# Nanobody design against a DUF2442 domain-containing protein

A phenylalanine on a loop stands out at this site, a greasy ring in a neighbourhood rich in aspartate and glutamate. It belongs to the target, a DUF2442 domain-containing protein from Pseudomonadota, of which the sequence below may be a single domain. The binder was a nanobody (VHH) of 121 residues. All structures and outcomes here came from computational prediction rather than measurement, and real binding may differ.

Target sequence: MYWDVKVVKPLSDYRIYVEVEDGRKGVFDMKPYLDRGIFRELKDVHYFNQVGIVFGAVTWPNEQDIAPETLLEEMRPLESVAT

Starting nanobody: QVQLQESGGGLVQAGGSLRLSCAASGRTFIVYSMGWYRQAPGKERELVATISRHGLPFYADSVRGRFTIARDNAKNTVYLQMNSLNPEDTAVYYCNARVYDLSTRKAGYYWGQGTQVTVSS

Predicted complex (target, then binder):
């Protein structure tokens, strides 16, 4: 139902890779959100790359955050990435 | 312990609008994400909308463009503005919050009691 994010990694083109505690993995595109209030700071790639996890949610240092439900509903799922 | 109190439900004609509110109260918690679910008779509870602590919203496809979620962090309150309602929106609407418990250092999920929304044709 509700699951914590365990891994986040920044990708190019304002995307993030995420792993959820239940084993789901995916890529989430931040571009639709870059014009919303404090989320405009994410346009700076150096700042974007500082993404982390706070209380199980994807969070940037100035408290821009994404709910796990949003990630699960909108991310492009990946089963296992063989790279 | 966190408690969630919904208000704003009721009977409305198709095409009408309602605004739901949900306030979180309690001690020693950080209110994290908040959202709305709904459950029609004989159906499973479904996500309607959620909003992150800093206000990033998500909407189910069935309500996108008609419903707006917003929150007031000073009041720990989430709102759902529901426009262009149709009879298929009839359900009990439940407030939900993800709350970090400072004493256990774990996130928990809390539910309100629900508020009935009925849309007549």
């Amino acid at each position: 139902m509700y699951w914590d994010v365990k891994v986040v990694k920044p990708l190019s083109d304002y995307r993030i890779y995420v792993e959820v505690e239940d084993g789901r993995k995916g890529v989430f595109d931040m571009k639709p959100y870059l014009d919303r209030g404090i989320f405009r700071e994410l346009k700076d790639v150096h700042y974007f790359n500082q993404v982390g996890i706070v209380f199980g949610a994807v969070t940037w240092p100035n408290e821009q955050d994404i709910a796990p439900e949003t990630l699960l509903e909108e991310m492009r799922p990946l089963e296992s990435v063989a790279t | 312990q966190v408690q969630l109190q919904e208000s704003g439900g009721g009977l409305v004609q198709a095409g009408g609008s309602l605004r739901l509110s949900c306030a979180a109260s309690g001690r020693t918690f950080i209110v994290y994400s908040m959202g709305w679910y709904r459950q029609a008779p004989g159906k499973e509870r479904e996500l309607v909308a959620t909003i992150s602590r800093h206000g990033l919203p998500f909407y189910a496809d069935s309500v996108r463009g008609r419903f707006t979620i917003a929150r007031d962090n000073a009041k720990n309150t989430v709102y759902l503005q529901m426009n262009s309602l149709n009879p298929e929106d009839t359900a009990v609407y439940y407030c939900n919050a993800r709350v970090y418990d400072l004493s256990t250092r774990k996130a928990g999920y809390y539910w309100g009691q629900g508020t009935q929304v009925t849309v007549s044709s």

Residues are numbered sequentially along each chain, without an antibody numbering scheme. In the starting model, the binder's CDR2 lay along the target's Glu63 to Ile66 loop and reached the helix bearing Thr70, Glu73 and Glu74. CDR1 and CDR3 met the target's Phe55, and CDR3 also touched its N-terminus. Each design was made from the running best and compared with it.

## Around the target's Phe55 and Asp65

I30V, in CDR1, ranked about level with the starting nanobody. The binder's Ile30 had made no consistent contact with the target, and valine takes away only one carbon. The variant could not be placed with confidence, so nothing can be said about the contacts of Val30. The edit was not kept.

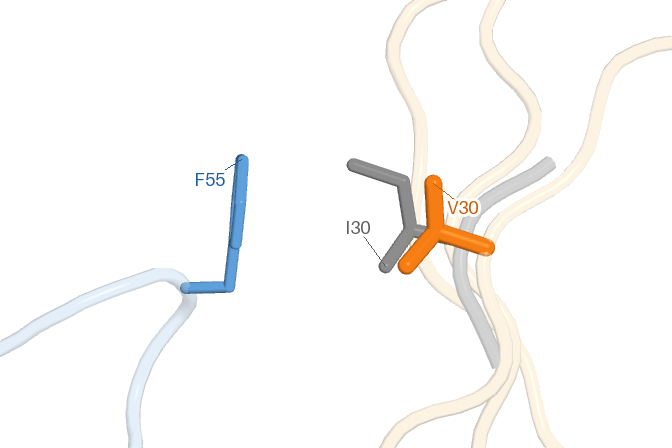
I30V near the target's Phe55, with the old side chain in gray, the new one in orange and target residues in blue. The close-ups each come from a single predicted structure, whose polar contacts are dashed; the text counts only contacts that most of the models share.

With S52A, in CDR2, the predicted binding was essentially unchanged. The binder's Ser52 had hydrogen-bonded to both the side chain and the backbone of the target's Asp65, while resting against Asp65 and Ile66. Alanine has no hydroxyl and kept only the packing against Asp65. Elsewhere, the binder's Leu47 and Thr50 reached the target's Glu69, and its Arg53 formed a salt bridge with the target's Glu63. These gains may have offset the loss, or the hydroxyl may have contributed little. Serine stayed.

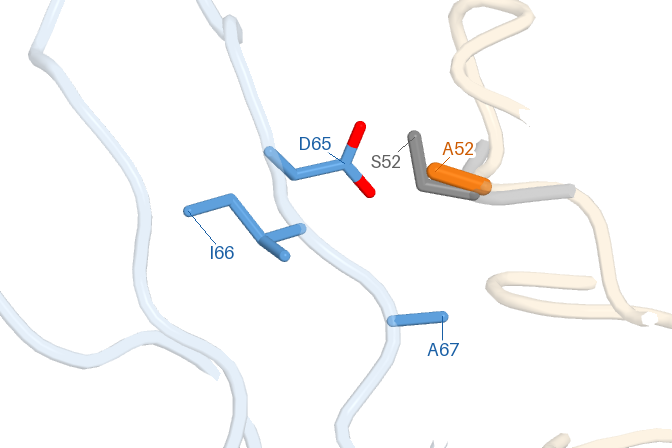
S52A with the target's Asp65, Ile66 and Ala67.

The CDR3 edit Y100K also came out even in the prediction. The binder's Tyr100 had lain against the target's Phe55, and lysine did the same, presumably through the hydrocarbon part of its side chain. The binder's Arg98 picked up packing against that ring too. An aromatic residue therefore seemed optional at position 100, but lysine offered no advantage and was not carried forward.

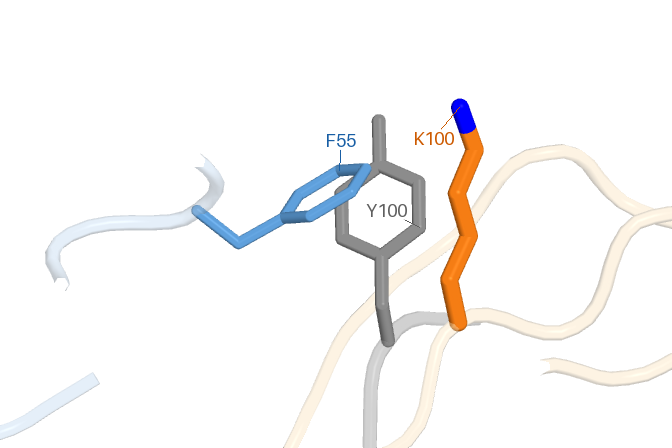
Y100K beside the target's Phe55.

## The edge at the target's Arg36

P57A, in CDR2, left the ranking about where it was. The binder's Pro57 had rested against the target's Arg36, whereas alanine found no lasting partner. Giving up both this contact and the backbone restraint of proline had no evident cost.

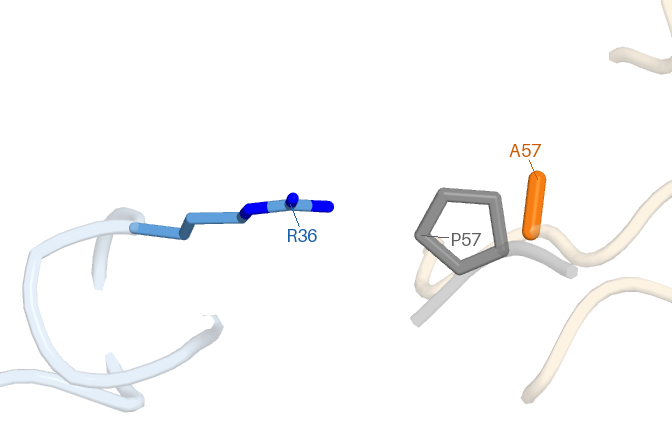
P57A near the target's Arg36.

P57S, at the same position, was expected to be about as strong a binder as the running best. Serine only grazed the target's Arg36, where proline had packed. Together, these designs suggested that the contact was peripheral and that small side chains were tolerated here, polar or not. Neither edit was kept.

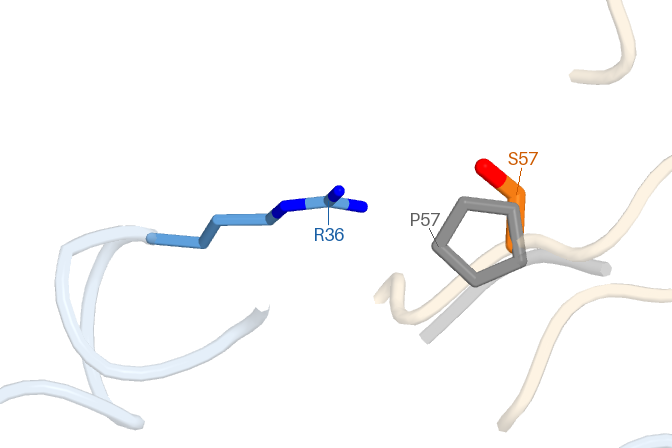
P57S near the target's Arg36.

## The helix face at the target's Thr70, Glu73 and Glu74

F58E, at the end of CDR2, came out behind in the prediction. The binder's Phe58 had covered the target's Thr70, Glu73 and Glu74, and with glutamate there the complex had no reliable arrangement. The edit removed a broad, flat surface and brought a negative charge toward an already acidic helix. Either could account for the result, and it was dropped.

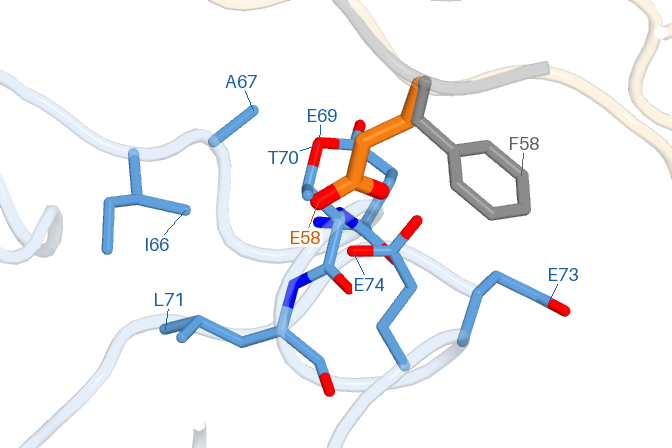
F58E, laid onto the earlier design's pose, with target residues including Thr70, Glu73 and Glu74.

F58W ranked better and became the running best. Tryptophan preserved the packing that phenylalanine had made against the target's Thr70, Glu73 and Glu74, and added a hydrogen bond to Glu74. Its indole can lie across the carbon portions of these side chains while offering an NH to a carboxylate. That combination probably suited a helix face that is acidic but still has nonpolar surface to cover.

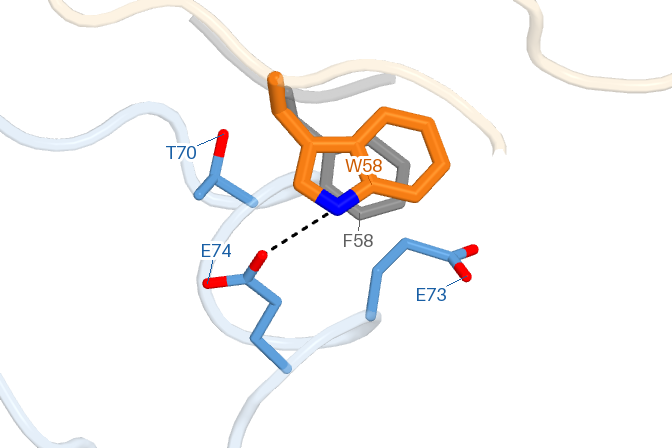
F58W against the target's Thr70, Glu73 and Glu74.

## CDR2 between the target's Tyr33, Phe39 and Asp65 loop

The paired CDR2 edits R53K/L56I were predicted to bind more weakly than the Trp58 design. The binder's Arg53 had hydrogen-bonded through its backbone to the target's Asp65, and its Leu56 had nestled against the target's Tyr33, Phe39 and Ile66. The variant's position on the target was uncertain, so its own contacts could not be read. Lysine keeps the positive charge, and isoleucine stays hydrophobic but branches closer to the backbone, which might have spoiled the fit. The loss could not be assigned to either edit, and both were discarded.

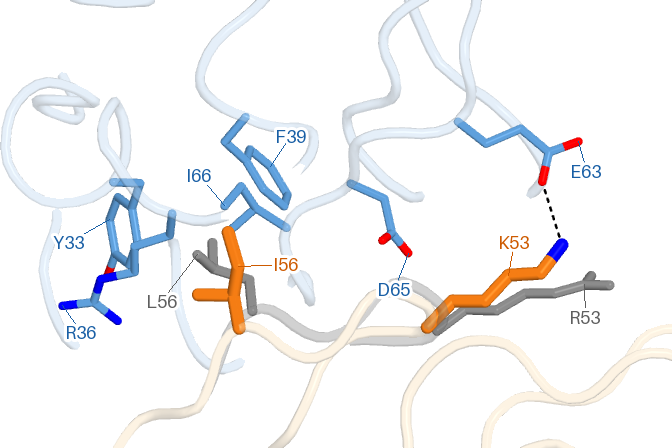
R53K/L56I with the target's Tyr33, Arg36, Phe39, Glu63, Asp65 and Ile66.

L56K ranked far worse and was not kept. It put a charged amine where the binder's leucine had met the hydrophobic cluster of the target's Tyr33, Phe39 and Ile66, and no dependable binding geometry emerged. Burying a charge among such residues is costly, which is the likely explanation. The target's many acidic residues did not make a positive charge welcome at this spot.

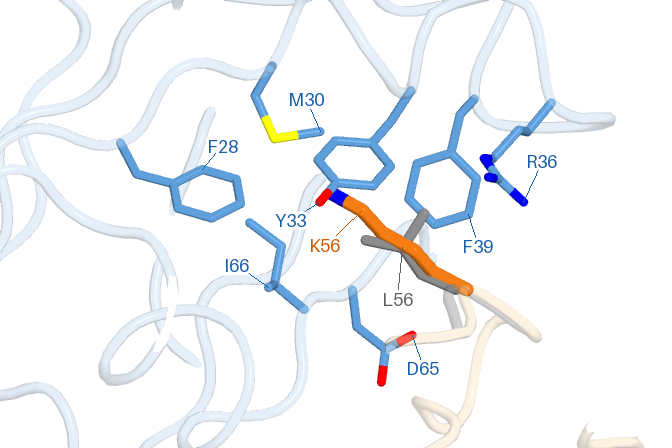
L56K, laid onto the earlier design's pose, with target residues including Tyr33, Phe39 and Ile66.

H54F, in CDR2, was predicted to bind more tightly and took over as the running best. In the Trp58 design, the binder's His54 had touched the target's Ile38 and Glu63 and hydrogen-bonded to the side chain and backbone of Glu63. Phenylalanine gave up those bonds and the Ile38 contact, lying against Glu63 and Asp65 instead, while its backbone still bonded to Asp65.

Other contacts disappeared as well: the binder's Ser33 left the target's Ala67, Pro57 left Arg36, and Ser52 lost its bond to the Asp65 backbone. The contacts alone therefore did not explain the gain. A larger, less polar ring may have covered this part of the loop at a lower cost in shedding water.

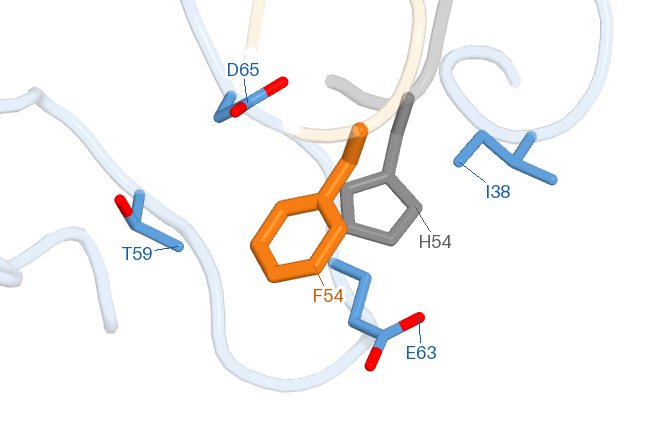
H54F with the target's Ile38, Thr59, Glu63 and Asp65.

S52D came out far behind the Phe54 design in the prediction. By this stage the binder's Ser52 hydrogen-bonded to the target's Asp65 and sat against Asp65, Ile66 and Ala67. With aspartate, the nanobody could not be confidently positioned. A carboxylate here would face that of Asp65 at close range, so repulsion and crowding were both plausible causes. The edit was dropped.

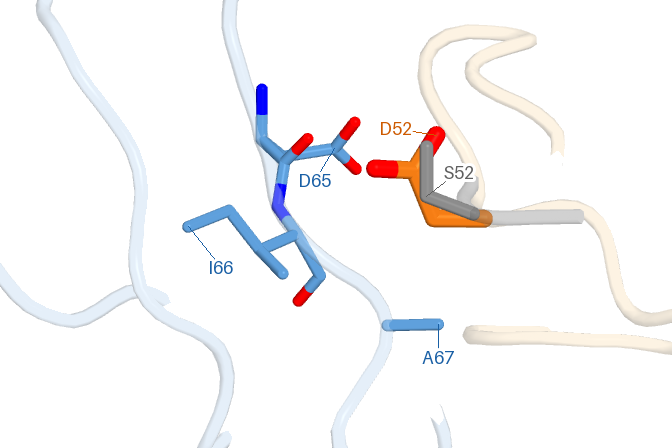
S52D, laid onto the earlier design's pose, with the target's Asp65, Ile66 and Ala67.

S52K, with the opposite charge, was expected to be a much weaker binder too. Lysine might in principle have paired with the target's Asp65, but serine's close fit against the loop gave way to an uncertain complex. Since alanine had been tolerated earlier and neither charged residue was, position 52 appeared to need a small, neutral side chain. Serine was again retained.

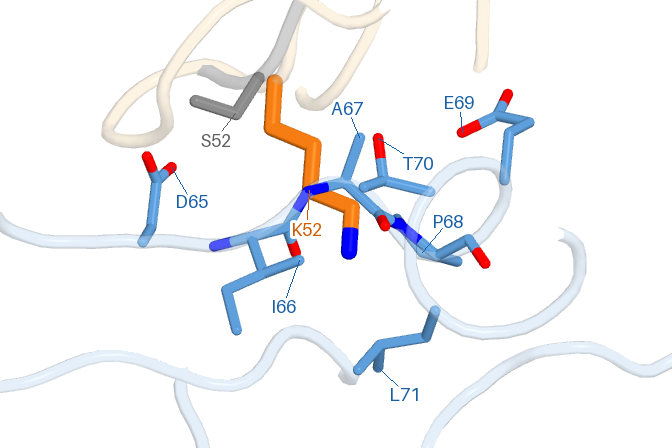
S52K, laid onto the earlier design's pose, with the target's stretch from Asp65 to Leu71.

## CDR1 and the tip of CDR2

Y32R/F54Y, which changed CDR1 and CDR2 together, ranked worse. The binder's Arg32 lay against the target's Phe55, as Tyr32 had. Its Tyr54 kept the backbone bond to the target's Asp65, but the ring now met Ile38 and Phe39 in place of Glu63 and Asp65. The binder's Ser33 regained the target's Ala67, and its Arg98 reached the target's Pro68. Either the charge beside Phe55 or the altered ring contacts could have been responsible, and this design alone could not separate them. The pair was not carried forward.

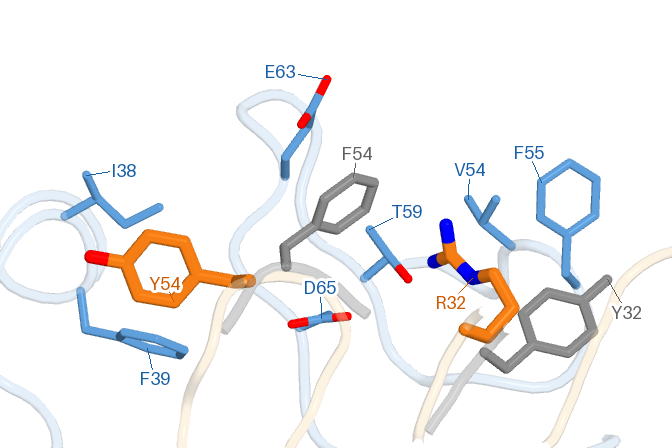
Y32R/F54Y with target residues including Ile38, Phe39, Phe55, Glu63 and Asp65.

With G55L, in CDR2, the nanobody was predicted to bind more weakly. The binder's Gly55 had only brushed the target's Asp65, and leucine did no more despite its bulk. The binder's Tyr109 gained the target's Met1, while its Thr50 lost the target's Glu69. These shifts gave no clear explanation. Glycine can take backbone angles that leucine cannot easily adopt, so it may have helped shape the turn between the binder's Phe54 and Leu56. It stayed in place.

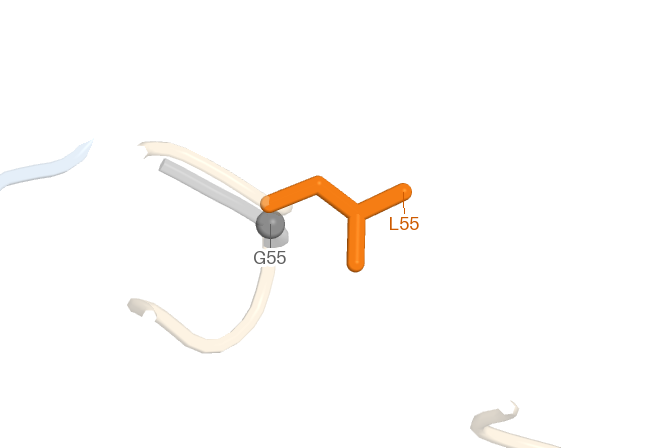
G55L, with no target residue close enough to be drawn.

Y32L, in CDR1, came out far ahead in the prediction and became the running best. Leucine packed against the target's Phe55 just as tyrosine had, and the binder's Arg53 now joined it on that ring. A more compact, purely nonpolar side chain may have fitted Phe55 better and left room for the arginine. The change in contacts was modest for so large a gain, however, so this reading is tentative.

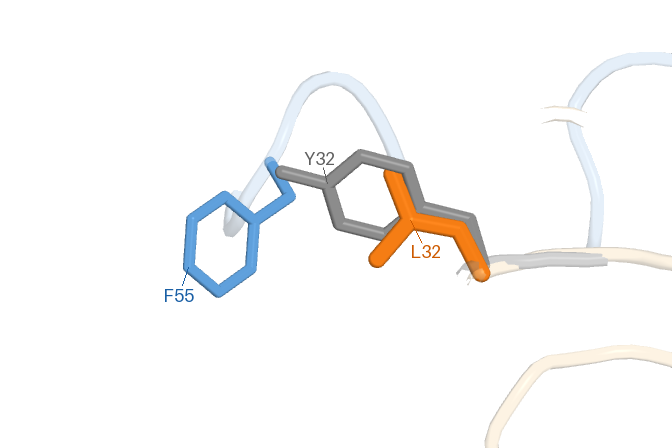
Y32L beside the target's Phe55.

F54Y, made alone on the Leu32 design, ranked about the same and was not kept. Like phenylalanine, the binder's Tyr54 lay against the target's Glu63 and Asp65 and held the backbone bond to Asp65. Its hydroxyl added no new interaction. This pointed toward Y32R as the likelier cause of the loss in Y32R/F54Y, though the inference is indirect because the ring had made different contacts in that design.

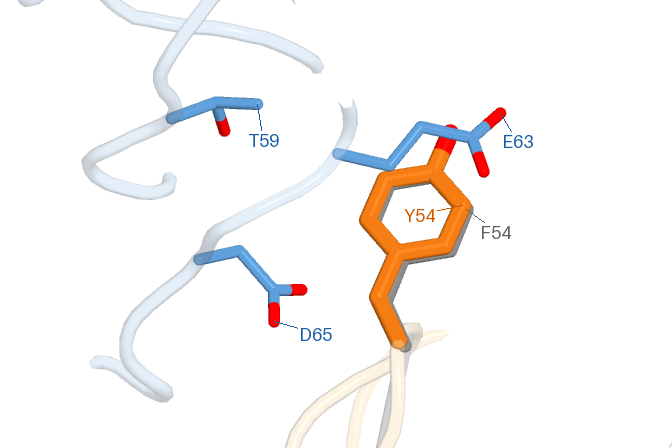
F54Y with the target's Thr59, Glu63 and Asp65.

## The target's Glu69 and N-terminus

T50V/Y109H, in CDR2 and CDR3 respectively, was expected to be a stronger binder than the Leu32 design, and both edits were kept. The binder's Val50 rested against the target's Glu69 as threonine had, with a methyl group in place of the hydroxyl. The binder's Tyr109 had touched the target's Tyr2 and Trp3, while the smaller His109 touched only Trp3. Valine may have suited the carbon part of Glu69, or histidine may have fitted the N-terminus more easily. The contacts did not account for the gain, and neither edit was tried alone, so the credit belongs to the pair.

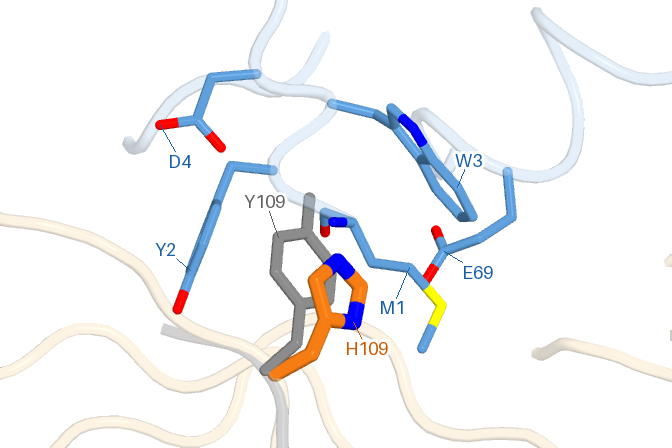
Y109H with the target's Met1, Tyr2, Trp3, Asp4 and Glu69.

## The complex as a whole

The best design overall carried Y32L/T50V/H54F/F58W/Y109H. It ranked far better than the starting nanobody, and its interface was predicted with confidence.

Final nanobody: QVQLQESGGGLVQAGGSLRLSCAASGRTFIVLSMGWYRQAPGKERELVAVISRFGLPWYADSVRGRFTIARDNAKNTVYLQMNSLNPEDTAVYYCNARVYDLSTRKAGHYWGQGTQVTVSS

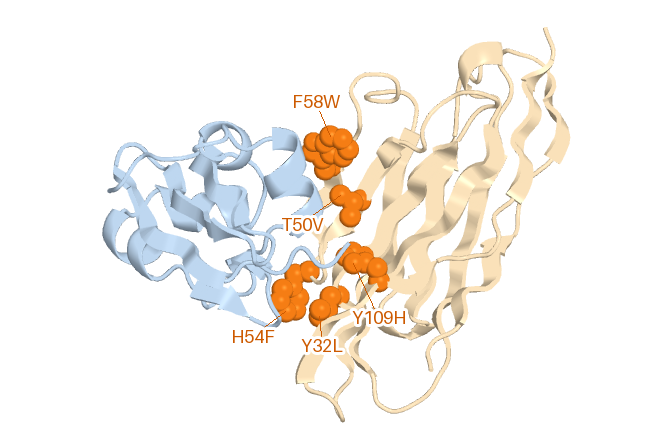
The whole final complex, with the target in pale blue, the binder in pale orange and the side chains that differ from the start as orange spheres.

## What the target wants from a binder

The predictions favored a CDR2 fitted closely along the target's Asp65 loop. That meant a small, neutral residue at binder position 52, phenylalanine or tyrosine at 54, and glycine at 55, with backbone hydrogen bonds from positions 53 and 54 to Asp65. Leucine at 56 filled the target's Tyr33, Phe39 and Ile66 cluster, and tryptophan at 58 covered the acidic helix while bonding to Glu74.

The target's Phe55 was the other focus, surrounded in the final model by the binder's Ile30, Leu32, Arg53 and Tyr100. Among these, leucine at 32 was strongly favored over tyrosine. The binder's Arg98, never edited, formed a salt bridge with the target's Asp4 and a hydrogen bond to the Phe55 backbone. Val50 and His109 were favored as a pair, while positions 30, 57 and 100 tolerated the replacements tried.

The predictions argued against either charge at binder position 52, lysine at 56, glutamate at 58, leucine at 55 and, less certainly, arginine at 32. Although the site is acidic, the gains came from uncharged side chains of suitable size and shape, and no design that added a charge came out ahead.